Antibody Fv variants against Enterococcus PrgN

The starting design was an antibody Fv modelled against a largely helical surface of the Enterococcus replication control protein PrgN. All binding outcomes and structures described here were computed, and none was measured.

Target sequence, possibly a single domain: MTINTYVYPHPINVFVIRDLGVSLDRLCELYGFKQSTVASWIHRDRRIESLPVSFIHSLSLASSRSMNTVYSRLLALQDEYDKQLEKNKKKEKERLEDVAEAIPLKETLD

Starting design: VH: QVQLQESGPGLVKPSETLSLTCTVSGFSIIYFAWHWVRQAPGKGLEWLGVIFPFGFTNYNTPFTSRLTISVDTSKNQFSLKLSSVTAADTAVYYCARHFDMIMDHWGQGTLVTVSS VL: EIVLTQSPDFQSVTPKEKVTITCRASQSVSSYLHWYQQKPDQSPKLLIKHASTLLSGIPSRFSGSGSGTDFTLTINSLEAEDAATYYCQQSFFIPYTFGQGTKLEIK

The two are predicted to dock like this:
């Protein structure tokens, strides 16, 4: 059993799948994006700040939100994603340190 | 002047489907998202779900299997269907307009009672 | 799901006094916290959007503050017409959620 960590979904996935309730493929079809291109952004962890303005505008239309609200939402999701990744790295480092210290103690006690 | 008005039967029998319509006047429904919210007698507000432009929907978790929200653009209306109702579904039902992450306009509400 | 907890649940208040209602979120909702007023047999009325922005037509005695997890609605000089139930509501994550409500009555 692992003391498991989980990675929050990429901000685009959270916005499209959770906020809008639509598949990425369906959204891309409706607004004229190649699903493979958007999937590549997600796979490569493309920063929200570097997304095309036309994609932000499409999300604005689909969600009935201003472009500033969409951008701010995506940035907030990115910040939470980054924080979760740092938590996961810290927990893994602490687990590895605990194992290393325990091994020497067991050998000396026996 | 933007107005929202809920309509539908005030009494529904258990196990049947509750069906409500919200009629929108003053602007086209295709440019906004639309919410349903309910309030059981003497209780707080409970968000049910939203329909976004182009028909995308998102429902509160307890309702995902029973709730359908839909739009009729030719009538400038959107609707709620809640299947398999029980007495726990007795509430005042409100429709509301969504813009920019706020529910800025609300209907007057309609009481639906679920009773034999 | 983000739980919003209001305090107090109920308050009986003398006219002209200052009233403070708090709303605490179980996790950050940034500034996407809104305040509604609901009088008996009426629909909710939006008072304040995005934590602190007062809607047009709402008296200036109402104000809101906060961000993240801790939010406050203030009525600086309570009037008889302010007797109502007040709800906070977050729109940062779906499902949208409401606080349990705070009922204000006039002494």
């Amino acid at each position: 059993m692992t003391i498991n960590t989980y990675v929050y979904p990429h901000p685009i996935n959270v916005f499209v799948i959770r906020d809008l309730g639509v598949s990425l493929d369906r959204l891309c079809e409706l607004y004229g994006f190649k699903q493979s291109t958007v999937a590549s952004w997600i796979h490569r962890d493309r920063r929200i700040e570097s997304l095309p303005v036309s994609f932000i505008h499409s999300l604005s239309l689909a969600s009935s939100r201003s472009m500033n609200t969409v951008y701010s939402r995506l940035l907030a999701l990115q910040d939470e994603y980054d924080k979760q990744l740092e938590k996961n790295k810290k927990k893994e480092k602490e687990r590895l340190e605990d194992v290393a210290e325990a091994i020497p103690l067991k050998e000396t006690l026996d | 002047q933007v107005q929202l008005q809920e309509s539908g039967p005030g009494l529904v029998k258990p196990s049947e489907t509750l069906s409500l319509t919200c009629t929108v006047s003053g602007f086209s429904i295709i440019y906004f998202a639309w919410h349903w919210v309910r309030q059981a007698p003497g209780k707080g507000l409970e968000w049910l779900g939203v329909i976004f432009p182009f028909g995308f929907t998102n429902y509160n978790t307890p309702f995902t299997s029973r709730l359908t929200i839909s739009v009729d653009t030719s009538k400038n209306q959107f609707s709620l269907k809640l299947s398999s109702v029980t007495a726990a579904d007795t509430a005042v039902y409100y429709c509301a307009r969504h813009f920019d992450m706020i529910m800025d306009h609300w209907g007057q509400g309609t009481l639906v009672t679920v009773s034999s | 799901e983000i739980v919003l907890t209001q305090s107090p649940d109920f308050q009986s208040v003398t006219p002209k006094e200052k009233v403070t209602i708090t709303c605490r979120a179980s996790q950050s909702v940034s500034s996407y916290l809104h305040w509604y007023q609901q009088k008996p047999d009426q629909s909710p009325k939006l008072l304040i959007k995005h934590a602190s922005t007062l809607l047009s037509g709402i008296p200036s005695r109402f104000s809101g503050s906060g961000s993240g997890t801790d939010f406050t609605l203030t009525i600086n000089s309570l009037e008889a017409e302010d007797a109502a139930t007040y709800y906070c509501q977050q729109s940062f994550f779906i499902p949208y959620t409401f606080g349990q409500g705070t009922k204000l009555e006039i002494k």

Binder residues carry H: for the heavy chain or L: for the light chain, and target residues have no prefix. Numbering is sequential along each chain and follows no antibody scheme.

In CDR-H2, H:F52, H:F54 and H:F56 covered a mostly hydrophobic patch including L20, V22, L30 and Y31. CDR-H3 placed H:D100 and H:M101 against the S64–S66 loop and nearby T69. In CDR-L3, L:F92 met R73 and A76, while L:I94 rested on D19. Each candidate was made from and compared with the template, meaning the best design so far.

Candidate 1. L:Y96W scored below the template. The CDR-L3 tyrosine had only grazed R65, and the tryptophan variant could not be placed reliably. So slight a contact does not explain the loss, although the larger ring may have been hard to accommodate.

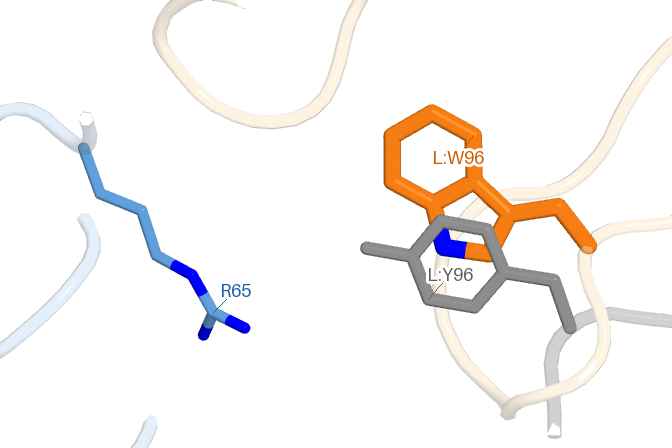
L:Y96W beside R65, with the old side chain in gray, the new one in orange and the target in blue. Each close-up shows one of several predicted models, with close polar atoms joined by dashes; only those that persist from model to model count as bonds in the text.

Candidate 2. With H:F52N, computed binding went down. The phenylalanine had packed against D19, L20 and S63, whereas asparagine gave no dependable pose. A small polar amide probably could not replace the broad ring surface over L20.

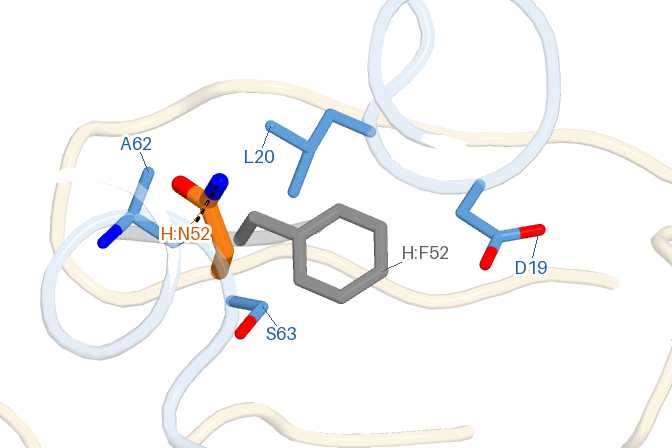
H:F52N with target residues D19, L20, A62 and S63.

Candidate 3. H:F56D was predicted to be damaging. The original ring lay on L20, V22 and L30, and without it the binding mode became uncertain. Burying a carboxylate among these nonpolar side chains would likely cost hydration and offer no polar partner in return.

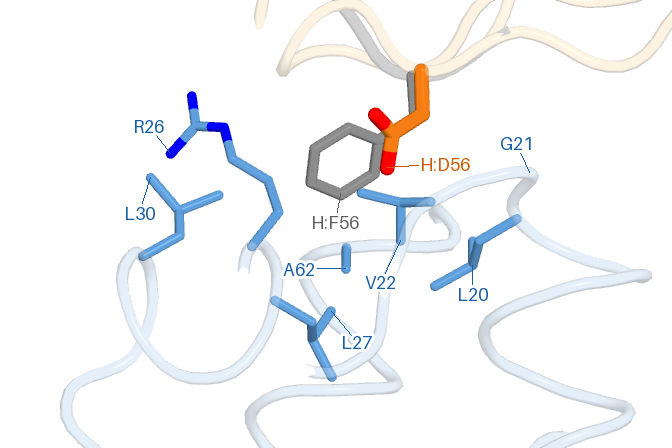
H:F56D overlaid on the template pose near L20, V22, L27 and L30.

Candidate 4. L:I94T was predicted to be advantageous and became the template. Isoleucine had simply leaned on D19, while threonine formed hydrogen bonds with R18, both through its own backbone and to that of the arginine. Threonine keeps a branched shape but adds a hydroxyl, which plausibly suited this polar spot.

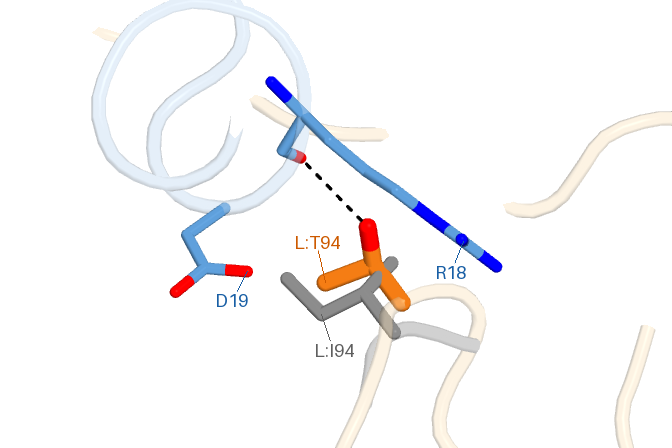
L:I94T beside R18 and D19.

Candidate 5. L:T94Y scored far below the template. The hydrogen-bonded arrangement at R18 gave way to an unresolved pose. Tyrosine also has a hydroxyl, but holds it at the end of a long, rigid ring, probably too far out to do the same job.

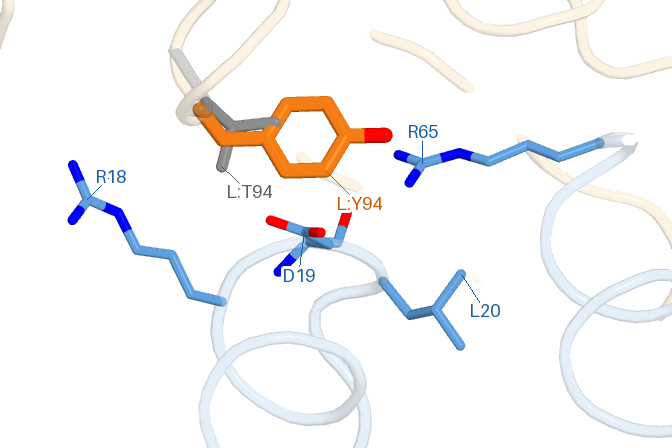
L:T94Y overlaid on the template pose near R18, D19, L20 and R65.

Candidate 6. For H:Y31F + H:D100P + L:Y32H + L:F93Y, computed binding went down sharply. In the template, H:D100 hydrogen-bonded to S64, S66 and T69, and L:F93 packed against R18, R73 and L77, while the two replaced tyrosines made only glancing contacts. No reliable complex emerged. Losing the aspartate was a plausible cause, but this combination could not separate the effects.

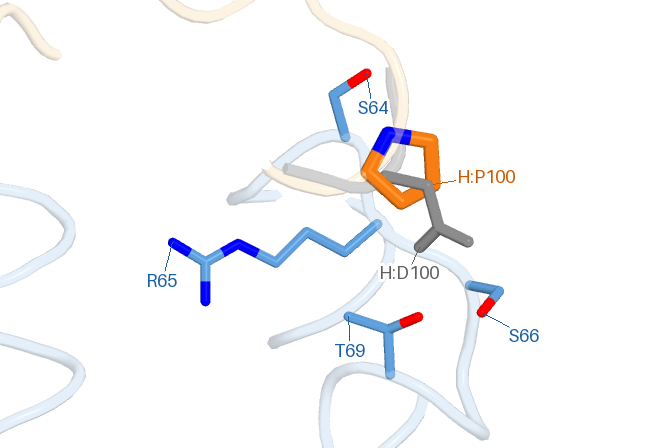
H:D100P overlaid on the template pose beside S64, R65, S66 and T69.

Candidate 7. H:F52Y was predicted to be tolerated, scoring about level with the template, which was kept. The ring still covered L20 and S63, and now also packed against D19 and hydrogen-bonded to its backbone. Together with the asparagine result, this suggested that the ring mattered more than an added polar group.

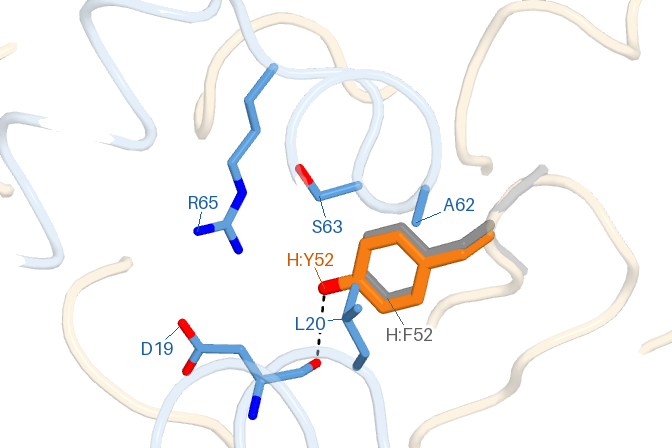
H:F52Y with D19, L20, A62, S63 and R65.

Candidate 8. H:F32T scored below the template. This CDR-H1 phenylalanine had just brushed S64, and the threonine variant had no trustworthy placement. Target contacts do not account for the drop; the larger side chain may have helped support the antibody's own loops.

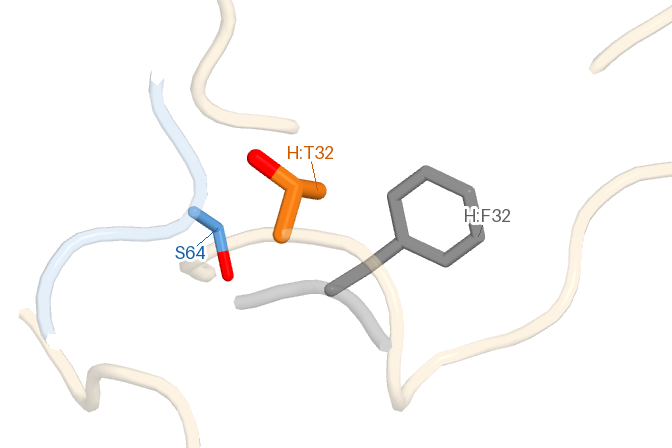
H:F32T near S64.

Candidate 9. H:N58D + H:D100Q + L:S91V + L:F93Y was predicted to be severely damaging. H:N58 had hydrogen-bonded to the backbone of R18 and D19, and aspartate would remove its donor group while bringing negative charge near D19. The H:D100 network and L:F93 packing were also altered, whereas L:S91 had no consistent target contact. With the resulting pose uncertain, no single mutation could be blamed.

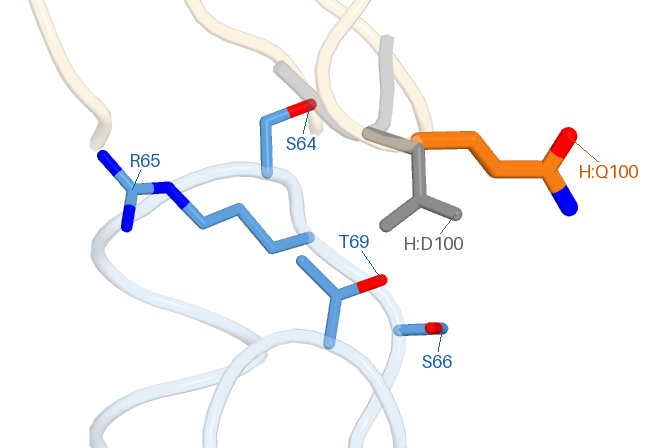
H:D100Q overlaid on the template pose near S64, R65, S66 and T69.

Candidate 10. H:F99Y left computed binding about unchanged and was not carried forward. Tyrosine turned a marginal CDR-H3 contact with S64 into fuller packing, but that extra touch on a small loop residue apparently added little.

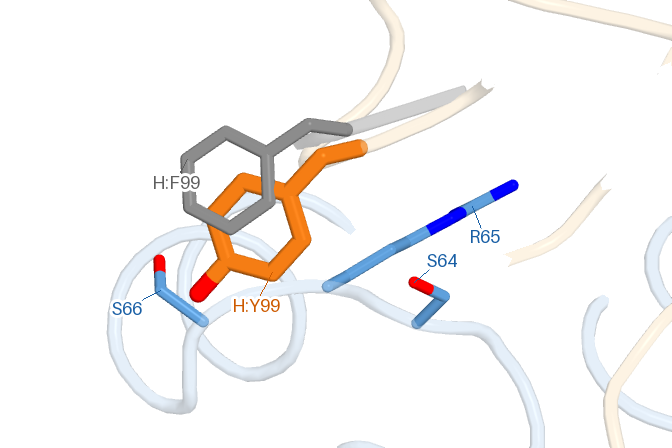
H:F99Y beside S64, R65 and S66.

Candidate 11. H:D100R scored far below the template. Aspartate had paired backbone to backbone with S64 and hydrogen-bonded to the S66 backbone and the S66 and T69 side chains. Arginine yielded no credible pose. It is much longer, donates hydrogen bonds where aspartate accepts them, and brings positive charge near R65, any of which could have upset the fit.

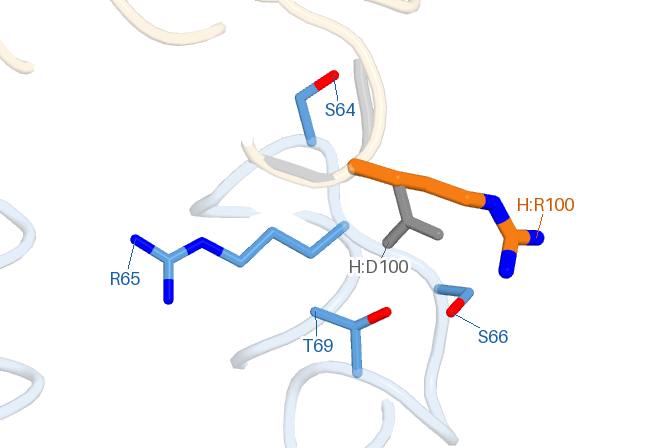
H:D100R overlaid on the template pose with S64, R65, S66 and T69.

Candidate 12. With H:P53F + H:D100R + H:M101D + L:F93Y, computed binding went down steeply. H:P53 had rested on S64, H:M101 on R65 and T69, and L:F93 on R18, R73 and L77; the new contacts could not be established. Because H:D100R was already very harmful alone in the predictions, the result said little about its companions.

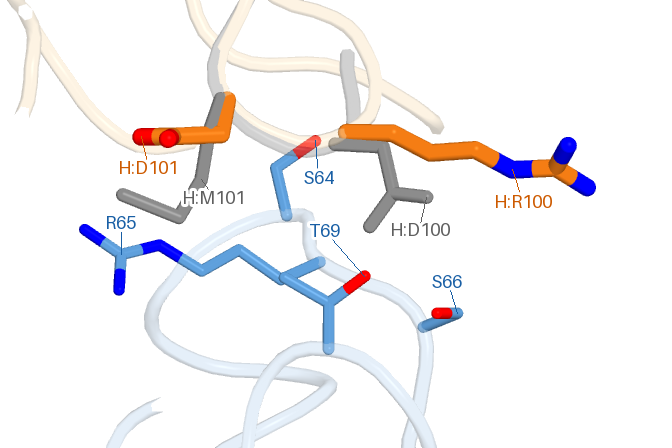
H:D100R + H:M101D overlaid on the template pose near S64, R65, S66 and T69.

Candidate 13. H:F56Y + H:D100E + L:Y32R + L:F93G was predicted to be strongly damaging. No settled pose was found, and several causes were possible. Glutamate kept the charge of H:D100 but lengthened its reach, glycine removed the ring that lay on R18, R73 and L77, and arginine put positive charge near R73. H:F56Y also brought a hydroxyl toward the nonpolar V22, L27 and L30.

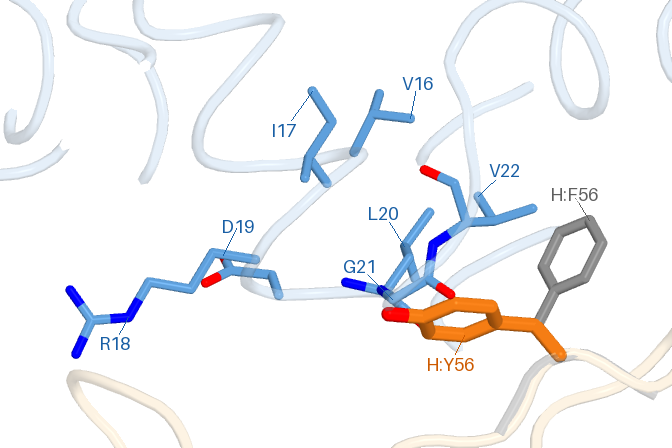
H:F56Y overlaid on the template pose beside the target stretch from V16 to V22.

Candidate 14. L:S91V scored above the template and was carried forward with L:I94T. Serine had made no lasting target contact, and valine itself only skimmed R73. Elsewhere, however, L:S28 gained a hydrogen bond to E80 and L:Y32 packed against A76. The benefit may therefore have been indirect, with valine helping to seat the light-chain loops on this helix.

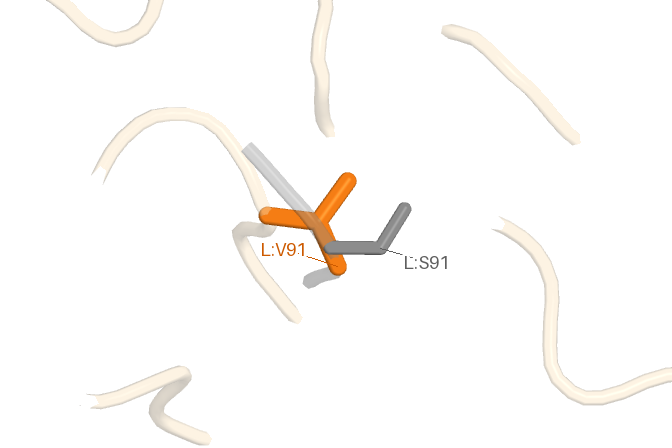
L:S91V, with no target residue near enough to be drawn.

Candidate 15. H:A33S + H:F54P + H:D100H + L:T94Y scored far below the template. H:A33 had scarcely reached S64, but the other mutations removed the ring on L30 and Y31, the aspartate at S66 and T69, and the threonine at R18. The variant's position was unresolved. L:T94Y had caused a large drop alone, so the cost of the others remained unknown.

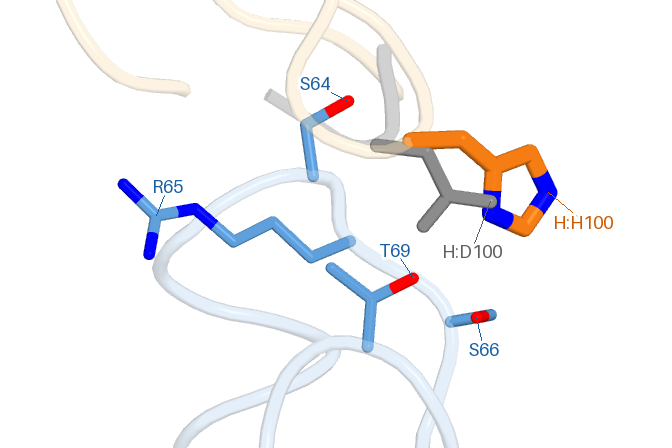
H:D100H overlaid on the template pose beside S64, R65, S66 and T69.

Candidate 16. H:D100P on its own was predicted to be severely damaging. The network at S64, S66 and T69 was replaced by no well-defined arrangement. Proline lacks both the carboxylate and a backbone NH, and it restricts loop shape, so it probably disrupted side-chain and backbone bonding together.

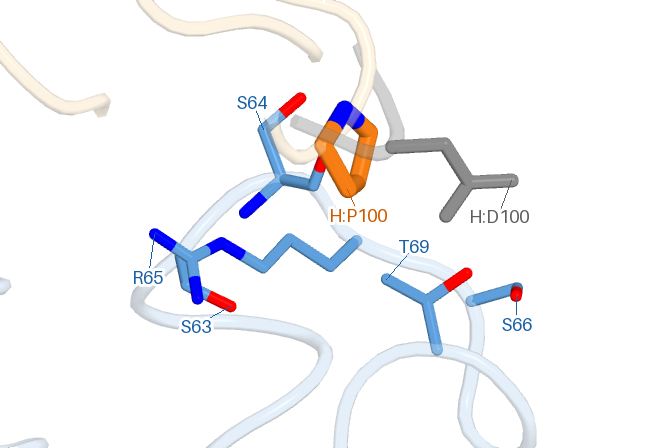
H:D100P overlaid on the template pose with S63 to S66 and T69.

Candidate 17. With H:M101D, computed binding went up, and the mutation joined the template. Methionine had packed against R65, T69 and R73. Aspartate kept the packing on R65 and T69 and formed salt bridges with both arginines, making charge pairing the likely source of the gain. The L:V91 backbone also gained a hydrogen bond to R73, as did L:Y96 to D19, while H:F99 lost its packing on S64. Any such benefit had been hidden in candidate 12, where the same mutation came with H:D100R and two others.

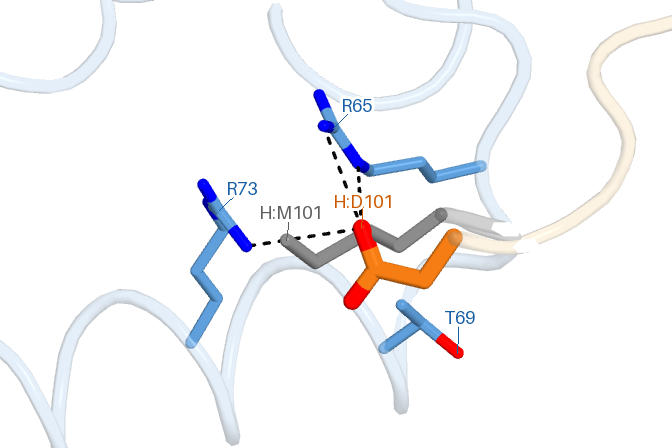
H:M101D with R65, T69 and R73.

Candidate 18. H:F32M + H:F52Y + H:F56W + L:F93Y scored above the template and replaced it. H:W56 reached L27 as well as V22 and L30, and H:Y52 hydrogen-bonded to the backbone and side chain of D19 while still covering L20 and S63. L:Y93 kept contact with V14, R18 and L77 but lost Y8, and H:M32 only brushed S64, as phenylalanine had. Nearby, H:F54 exchanged Y31 for A62, and L:T94 gained packing on D19. Fuller coverage of the hydrophobic patch and new bonds at its rim may have helped, but no one mutation could be credited, and H:F52Y alone had been neutral on an earlier template.

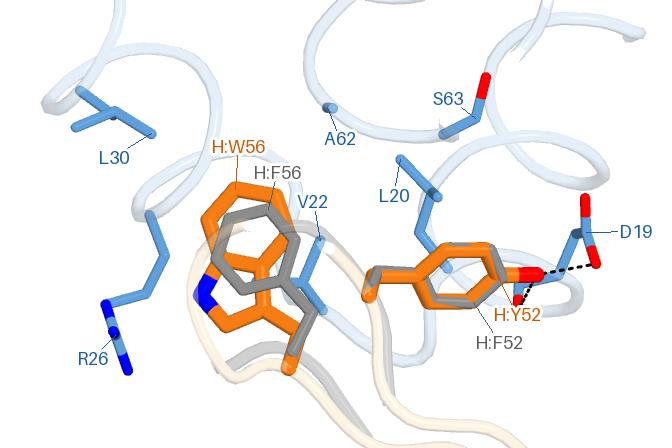
H:F56W + H:F52Y among D19, L20, V22, R26, L30, A62 and S63.

Candidate 18 was the best design overall, scoring far above the start with a confidently predicted interface. It carried H:F32M + H:F52Y + H:F56W + H:M101D + L:S91V + L:F93Y + L:I94T.

Final design: VH: QVQLQESGPGLVKPSETLSLTCTVSGFSIIYMAWHWVRQAPGKGLEWLGVIYPFGWTNYNTPFTSRLTISVDTSKNQFSLKLSSVTAADTAVYYCARHFDDIMDHWGQGTLVTVSS VL: EIVLTQSPDFQSVTPKEKVTITCRASQSVSSYLHWYQQKPDQSPKLLIKHASTLLSGIPSRFSGSGSGTDFTLTINSLEAEDAATYYCQQVFYTPYTFGQGTKLEIK

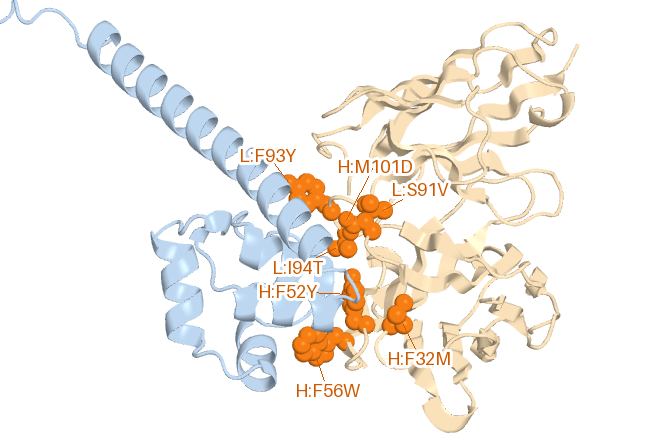
The whole final complex, with the target in pale blue, the binder in pale orange and side chains that differ from the start as orange spheres.

Against PrgN, the predictions favored two adjacent aspartates in CDR-H3 with different jobs: H:D100 hydrogen-bonding to S66 and T69, and H:D101 pairing with R65 and R73. In CDR-H2 they favored aromatic cover for the hydrophobic patch, with phenylalanine or tyrosine at H:52 and a large ring at H:56, alongside the retained H:F54 and H:N58. In CDR-L3 they preferred a compact hydroxyl-bearing threonine at L:94 beside R18 and valine at L:91, while aromatic L:F92 and L:Y93 lay against the helical surface around L77.

The changes to avoid, by the same predictions, were small polar or acidic replacements for the CDR-H2 rings, tyrosine at L:94, tryptophan at L:96 and threonine at H:32. The clearest warning concerned H:D100: every candidate that replaced it scored far below its template, although only arginine and proline were tested alone.